# Designing a minibinder against BlpT

An isoleucine sits beside a glycine at the end of a helix in the Streptococcus protein BlpT, offering a hydrophobic foothold on a site rich in lysine and arginine.

Target sequence: MKEIQKEAYSLINELYIVFQGMSQPVHYDTLKFQENIQEILTVLKNSKSVDNVLLIALEKFYQRTSRLIGISSLEVSEELKKAWRRYDQFHYRQVKPNLKLYGPVGML

Starting 83-residue binder: SNFMSPEEYKEYLELLVLFANGFRELKRESRRAAKNGTPAQKAKIADFLEKFIEYLKVPAGPNFSPEVIERIIKILKKLLSKL

A model of the two together, with the target as the first chain:
Amino acid sequence: MKEIQKEAYSLINELYIVFQGMSQPVHYDTLKFQENIQEILTVLKNSKSVDNVLLIALEKFYQRTSRLIGISSLEVSEELKKAWRRYDQFHYRQVKPNLKLYGPVGML
Amino acid sequence: SNFMSPEEYKEYLELLVLFANGFRELKRESRRAAKNGTPAQKAKIADFLEKFIEYLKVPAGPNFSPEVIERIIKILKKLLSKL
């Protein structure tokens, strides 16, 4: 597993462990949070290279999860905030700058 | 020669839809908080808006029009000013 994949996996797995340790009612946002993490950990485990497909998958994970933490009804502990901040810093430095979104598909 | 593979294109289209829907949701939730939010709810959304504005300033290669990014940031700053 490449250095970027290893670091992403480690940070997201830590986030998952912190999430699993929280006690909160099960609802749509908690289920989506768990689904997002399980999906991206599977993608990271099975990916053979750091290519644009993997980077876009990490960006999708980032967009979904940042909104769940920031603007949903999900209850977010200080521990979860800290674990997310570590991934957020990694994502900002190592994922976002390397995304390759071209032409008409990149325009919003 | 620098075209997307089918898998890459599928992932990109999903990201585009996700971004568009997320932007709509963010506008709705920000406006709701400005009208009816507690100080804690306003602070949570304000923090997200500030971070998202900074996130959009990071170049992601030659992919987004600077004009589009500027327009989005202008909208986000207006939302933030009302919280």

All structures and binding effects here are computed rather than measured, and may be mistaken. Each candidate is compared with the baseline, the best design so far. Edited residues belong to the binder, and the residues they contact belong to the target.

## L18V

Leu18, in the binder's first helix, rests against Lys60, Gln63 and Arg64. Is weaker binding predicted with L18V?

Result: No, better binding is predicted, and this becomes the baseline. Valine keeps Lys60 and Arg64, and its backbone hydrogen-bonds to Arg67. The shorter side chain may let the helix settle closer.

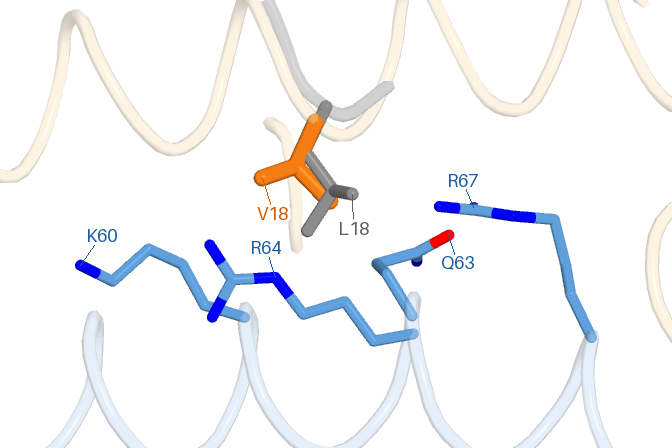
L18V beside Lys60, Gln63, Arg64 and Arg67, with the old side chain gray, the new one orange and target residues blue. These views use one predicted model apiece and draw its polar contacts as dashes; only those that persist from model to model count as bonds in the text.

## F64V

Phe64, in a loop, leans on Leu108. Were the binder to carry F64V, how would it fare?

Result: Likely on par with the baseline, which stays. Valine meets Leu101 instead, apparently trading one hydrophobic contact for another.

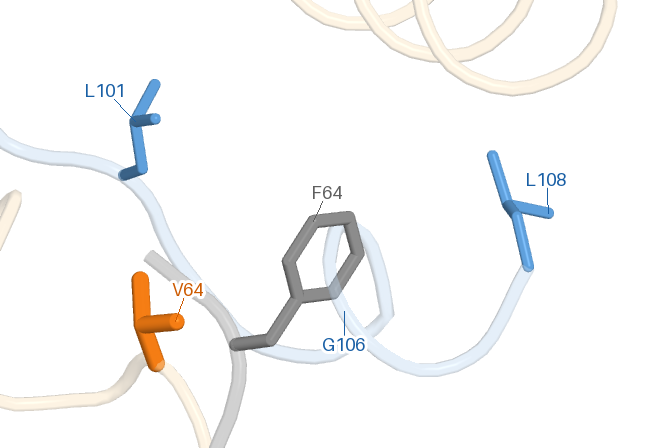
F64V with Leu101 and Leu108.

## E11A, A20L, G61P

Glu11 touches Ile56 and pairs with Lys60, Ala20 has no steady partner, and Gly61 grazes Lys96 and Leu99. Should these edits be considered a gain in predicted binding?

Result: Yes, a gain is predicted, and all three carry forward. The binder shifts: Ala11 keeps only Ile56, Leu20 brushes Leu108, and Pro61 sits against Leu99 and Leu101. Proline may stiffen the loop, though no edit is tested alone.

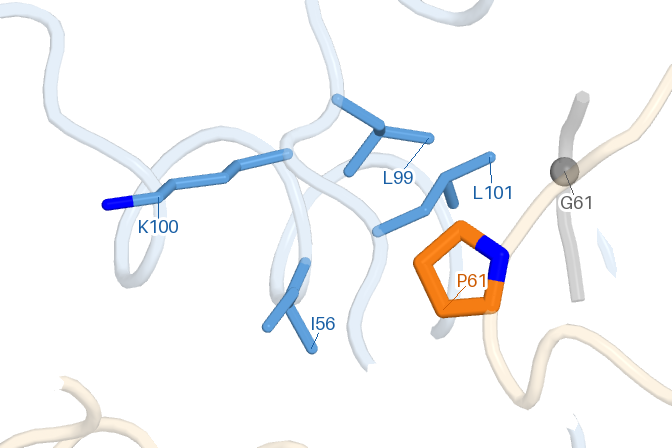
G61P near Leu99 and Leu101, with the old binder overlaid on the new pose.

## E8Q, L20F, F48A, V58D

Glu8 hydrogen-bonds to Asn52 and Tyr102, and Leu20 brushes Leu108. Phe48 covers Ser66, Arg67, Gly70 and Ile71, while Val58 holds Lys96. Is this candidate expected to bind better or worse?

Result: Worse, by prediction. The pose moves, Gln8 and Ala48 make only glancing contact, Phe20 has no partner, and Asp58 hydrogen-bonds to Tyr92. Lost packing probably outweighs that bond.

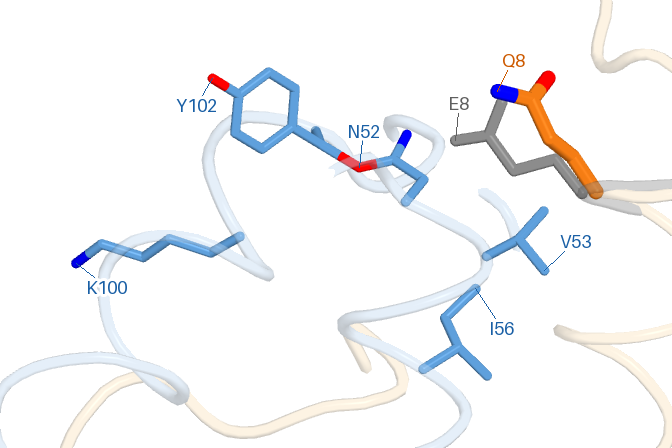
E8Q with Asn52, Val53 and Tyr102.

## Y12R, F19E, E25D, N63Q

Tyr12 touches Tyr102, Phe19 grazes Gln63, and Glu25 pairs with Arg67. Loop residue Asn63 engages Leu101, Tyr102 and Val105. Is this candidate expected to bind less well than the baseline?

Result: Yes, weaker binding is predicted. Arg12 and Glu19 find hydrogen bonds, but Glu19 lies near the like-charged Glu59. Asp25 seems too short to reach Arg67, and the binder's Gln63 loses the asparagine's bonds.

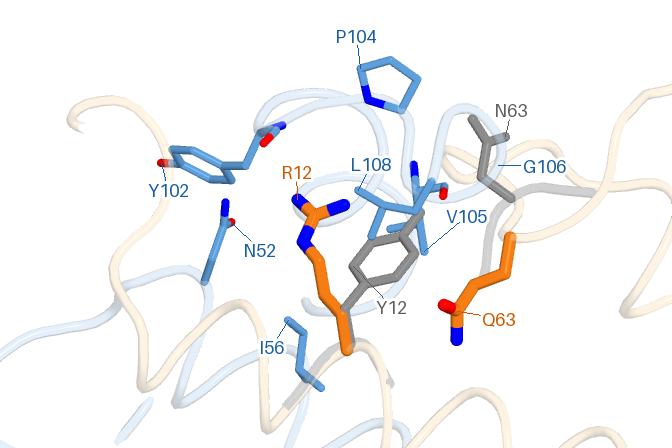
Y12R and N63Q with Ile56, Tyr102 and Val105.

## P59D

Loop residue Pro59 lightly touches Lys96 and Leu101. How would a binder carrying P59D fare?

Result: Likely worse than the baseline. Aspartate only grazes Lys96, and the binder's Met4 and Glu8 lose contacts with the target's Tyr102. Proline may help by shaping the loop.

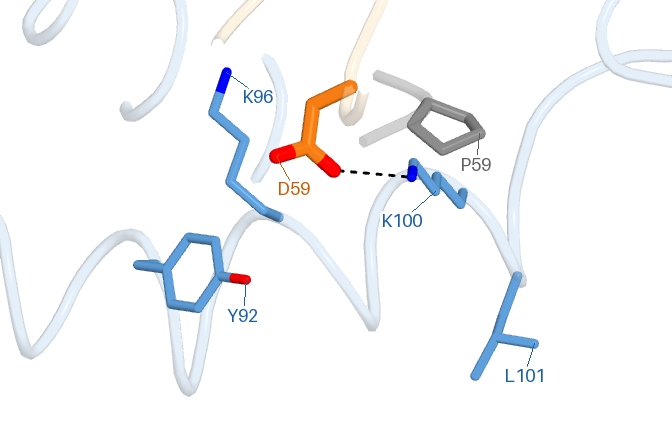
P59D with Lys96 and Leu101.

## L16V, E29K, A60M, N63D

Leu16 has no steady partner, Glu29 touches Ile71, and Ala60 touches Lys96. Asn63 engages Leu101, Tyr102 and Val105. Is this candidate predicted to gain binding?

Result: Yes, a gain is predicted, making this the baseline. Lys29 hydrogen-bonds to the backbone of Ile71, and Asp63 to that of Tyr102 and Gly103. Met60 keeps Lys96, and Val16 stays free. The backbone bonds plausibly help, but credit cannot be assigned.

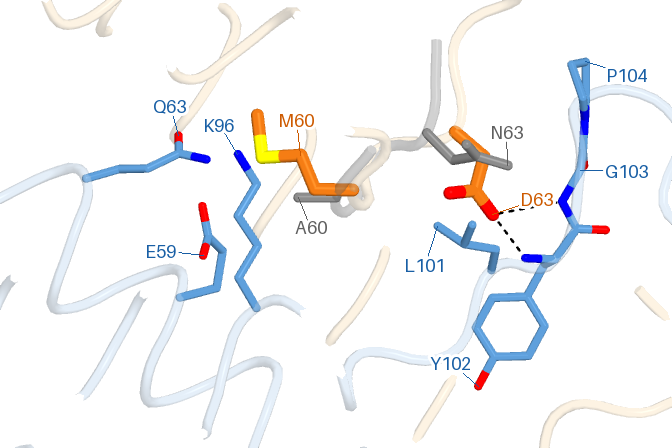
N63D and A60M with Lys96, Tyr102 and Gly103.

## F48H

Phe48, in the second helix, lies over Ser66, Arg67 and Ile71. Is the F48H candidate expected to bind better or worse?

Result: Neither; the prediction is about the same, and the baseline stays. Histidine covers that patch plus Gly70, suggesting that another flat ring can serve.

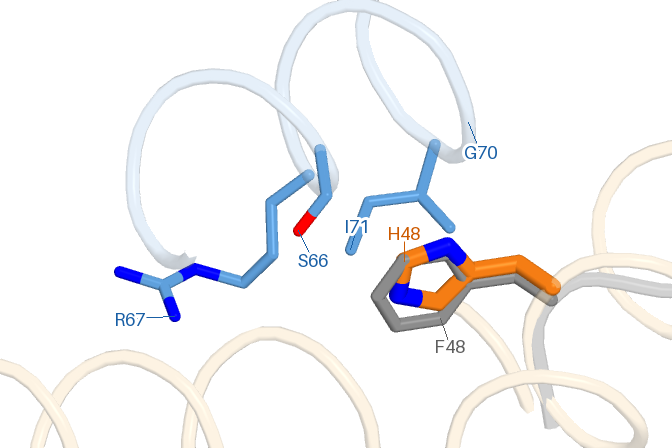
F48H with Ser66, Arg67, Gly70 and Ile71.

## V18E, F48H, M60A

Val18 touches Lys60 and Arg64, Phe48 covers the Ser66 patch, and Met60 touches Lys96. Is weaker binding predicted with these edits?

Result: Yes, weaker binding is predicted, although Glu18 forms salt bridges with Arg64 and Arg67 and the other contacts persist. F48H alone is neutral, so suspicion falls on V18E or M60A. Shedding water from glutamate may cost more than its bridges repay.

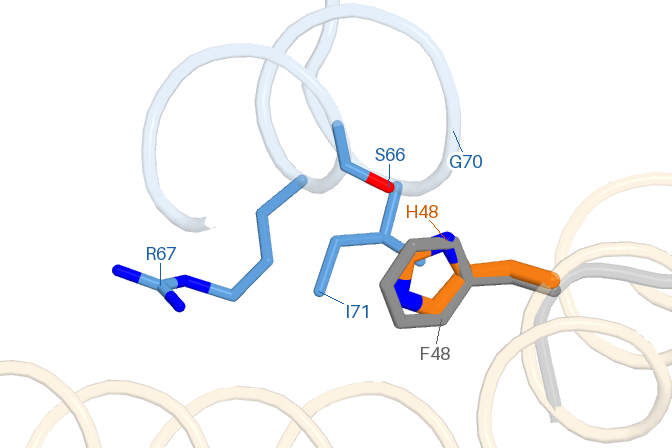
F48H beside Ser66, Arg67, Gly70 and Ile71.

## S1A, F3V, F19V, K44E

Ser1 and Phe3 lack steady partners, and Phe19 grazes Gln63. Lys44 touches Gly70 and hydrogen-bonds to the backbone of Ser72. How would this candidate fare?

Result: Likely worse. Ala1 and Val3 stay free and Val19 meets Gln63, but Glu44 loses the Ser72 bond. Carbonyls exposed at a helix end generally suit a positive donor, which may explain the loss.

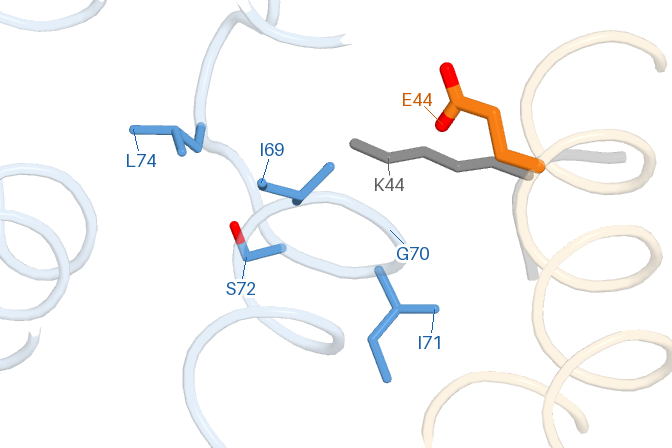
K44E with Gly70 and Ser72.

## F3L

Phe3, near the binder's N-terminus, makes no lasting contact. Should F3L be considered a gain?

Result: No, the predicted effect is neutral, and the edit is not kept. Leucine merely brushes Lys100, consistent with a peripheral position.

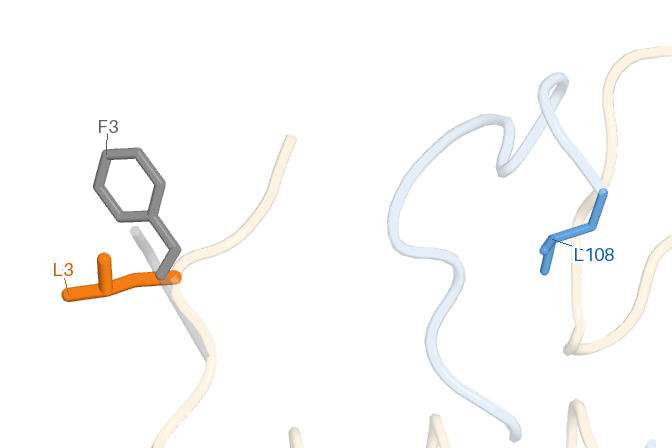
F3L with the target's Leu108.

## A11R, L15M, F48Q

Ala11 touches Ile56, Leu15 rests on Ile56, Glu59 and Lys60, and Phe48 covers the Ser66 patch. Is this candidate expected to bind better or worse?

Result: Far worse, by prediction, with no reliable placement from which to read contacts. Arginine near the target's Lys60 and the missing ring at binder position 48 are possible causes.

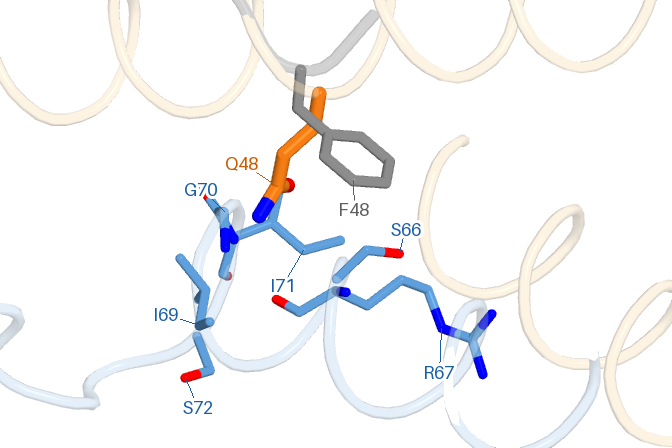
F48Q overlaid on the baseline pose, near Ser66, Arg67 and Ile71.

## S1D, V18P, G22S, L26F

Ser1 is free, Val18 touches Lys60 and Arg64, Gly22 skims Arg67, and Leu26 meets Ile71. Is this candidate expected to bind less well than the baseline?

Result: Yes, far weaker binding is predicted, and no dependable pose emerges. Proline may distort the first helix, while larger neighbors could crowd the interface.

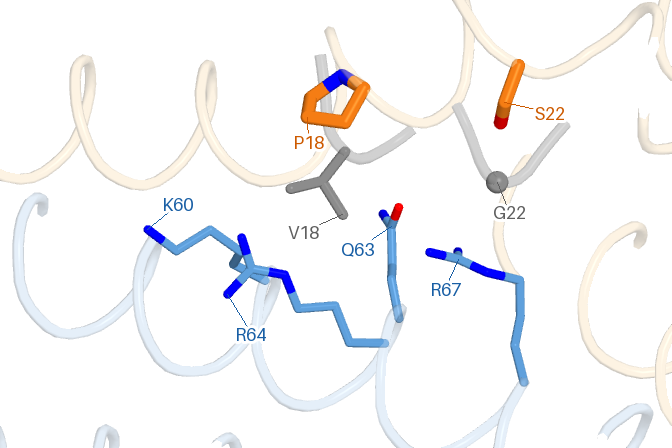
V18P and G22S overlaid on the baseline pose, near Lys60, Arg64 and Arg67.

## V18I, F19M, V58A

Val18 touches Lys60 and Arg64, Phe19 grazes Gln63, and Val58 holds Lys96 by packing and a backbone hydrogen bond. How would this candidate fare?

Result: Likely worse. Ile18 adds a backbone bond to Arg67, and Met19 reaches Leu108. However, Ala58 loses the Lys96 bond and the binder's Asp63 loses its bond to Tyr102, suggesting a loosened loop.

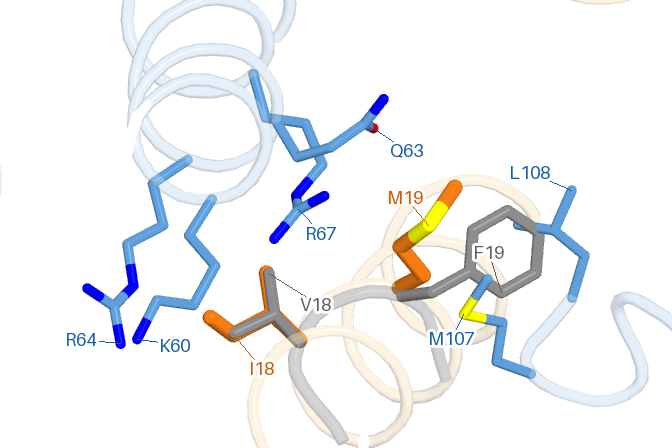
V18I and F19M with Lys60, Gln63, Arg67 and Leu108.

## L15F

Leu15 fits against Ile56, Glu59 and Lys60. Is L15F a predicted gain-of-binding edit?

Result: No, a loss is predicted. The ring also reaches Gln63, but the binder's Glu8 and Asp63 lose their hydrogen bonds to the target loop around Tyr102. The added bulk probably disturbs the fit.

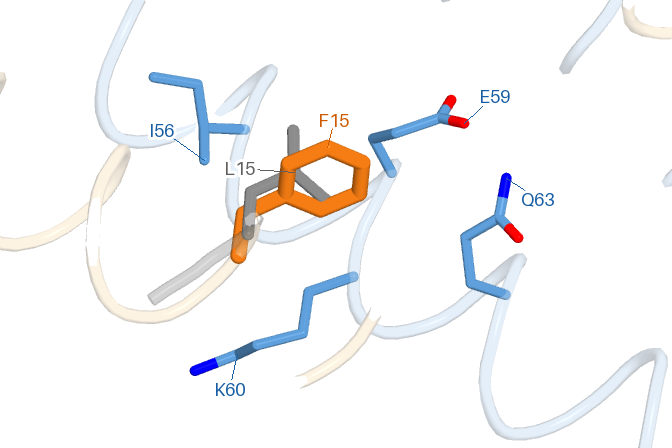
L15F with Ile56, Glu59, Lys60 and Gln63.

## E8N, F19L, F48L

Glu8 touches Val53 and hydrogen-bonds to Tyr102, Phe19 grazes Gln63, and Phe48 covers the Ser66 patch. Is this candidate expected to bind better or worse?

Result: Far worse, by prediction. In a shifted pose, Asn8 bonds to Asn52, Leu19 meets Gln63, and Leu48 reaches only Gly70 and Ile71. The binder's Lys44 and Tyr55 lose hydrogen bonds, perhaps because the ring helped seat their helix.

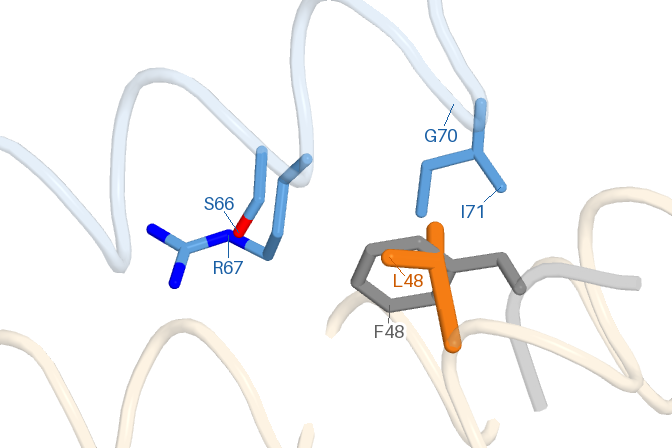
F48L with Ser66, Arg67, Gly70 and Ile71.

## Y12I, K29R, Y55F, V58P

Tyr12 touches Tyr102, and Lys29 bonds to Ile71. Tyr55 hydrogen-bonds to Glu59 and His91 and lies against Tyr62 and Lys96, which Val58 also holds. Is weaker binding predicted with these edits?

Result: Yes, far weaker binding is predicted. The binder shifts, Ile12 meets Ile56 and Pro104, and Arg29 keeps Ile71. Phe55, lacking the hydroxyl, retains only Lys96, and Pro58 disengages. Losing this polar network is a likely cause.

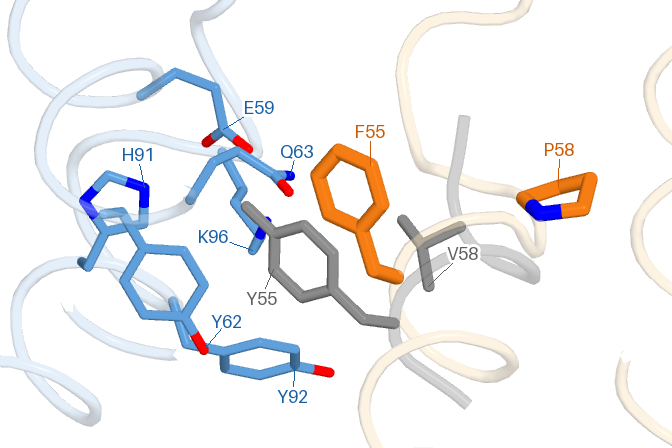
Y55F and V58P with Glu59, Tyr62, His91 and Lys96.

## A11E, V16L, G22R, P59A

Ala11 touches Ile56, Val16 is free, Gly22 skims Arg67, and Pro59 grazes Lys96 and Leu101. How would this candidate fare?

Result: Likely far worse, with no trustworthy pose. Glu11 and Leu16 both occur in earlier baselines, which points toward G22R or P59A. Arginine could crowd and repel the target's Arg67.

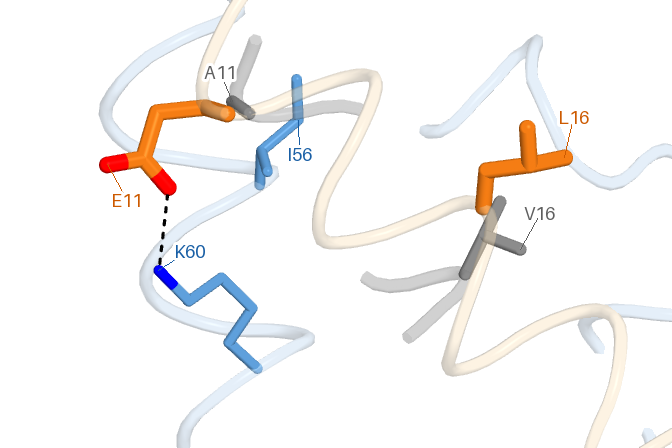
A11E and V16L with Ile56 and Lys60.

## M4F, G22R, E25S, F48L

Met4 touches Tyr102, Gly22 skims Arg67, Glu25 pairs with Arg67, and Phe48 lies over it. Should these edits be considered a gain?

Result: No, a large loss is predicted, and the binder cannot be placed with confidence. Removing an acid and a ring beside the target's Arg67 while adding a positive charge plausibly undoes that patch.

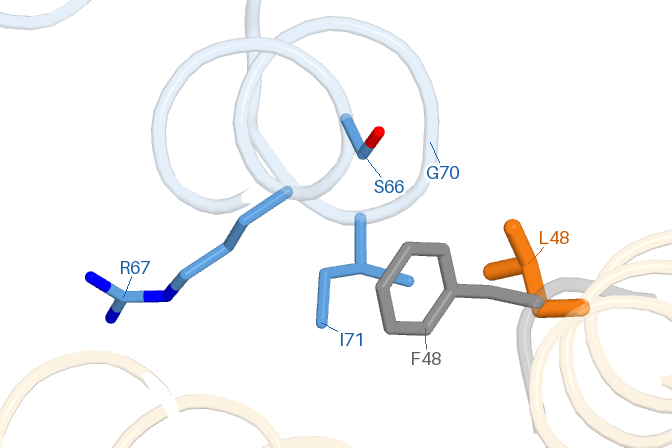
F48L near Ser66, Arg67, Gly70 and Ile71.

## What this target wants

The best design carries E11A, L16V, L18V, A20L, E29K, A60M, G61P and N63D. It is predicted to bind far better than the start, with a confidently modelled interface.

Final sequence: SNFMSPEEYKAYLELVVVFLNGFRELKRKSRRAAKNGTPAQKAKIADFLEKFIEYLKVPMPPDFSPEVIERIIKILKKLLSKL

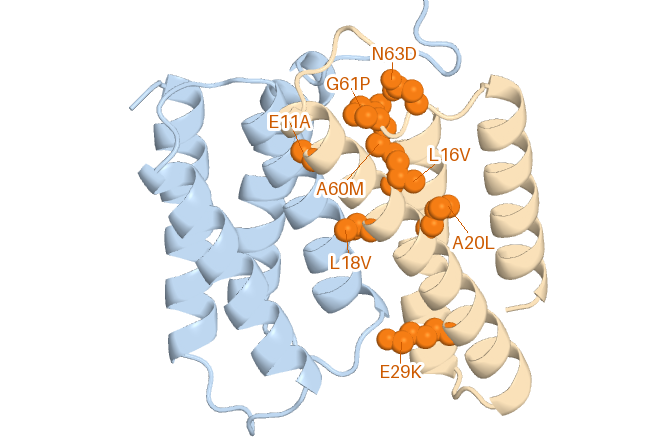
The final complex, with the target pale blue, the binder pale orange and changed side chains as orange spheres.

Along the binder's first helix, the predictions favor compact hydrophobic residues: Ala11 and Leu15 against the target's Ile56, and Val18 against Lys60 and Arg64. Around the target's Arg67 and Ile71, they favor Glu25 for a salt bridge, a flat ring at 48, and Lys29 and Lys44 to bond with backbone.

The binder's Tyr55 supplies a ring and a hydroxyl for the target's Glu59, Tyr62 and His91. In the following loop, the favored residues are Val58 and Met60 against Lys96, prolines at 59 and 61, and Asp63 bonding to the backbone of Tyr102 and Gly103.

The predictions disfavor phenylalanine at binder position 15 and aspartate at 59. Candidates that replace Gly22, remove the ring at 48, or add acids at 18, 19, 44 or 58 also do worse, though always alongside other edits. Even on this positively charged site, the models seem to reward fit more than added negative charge.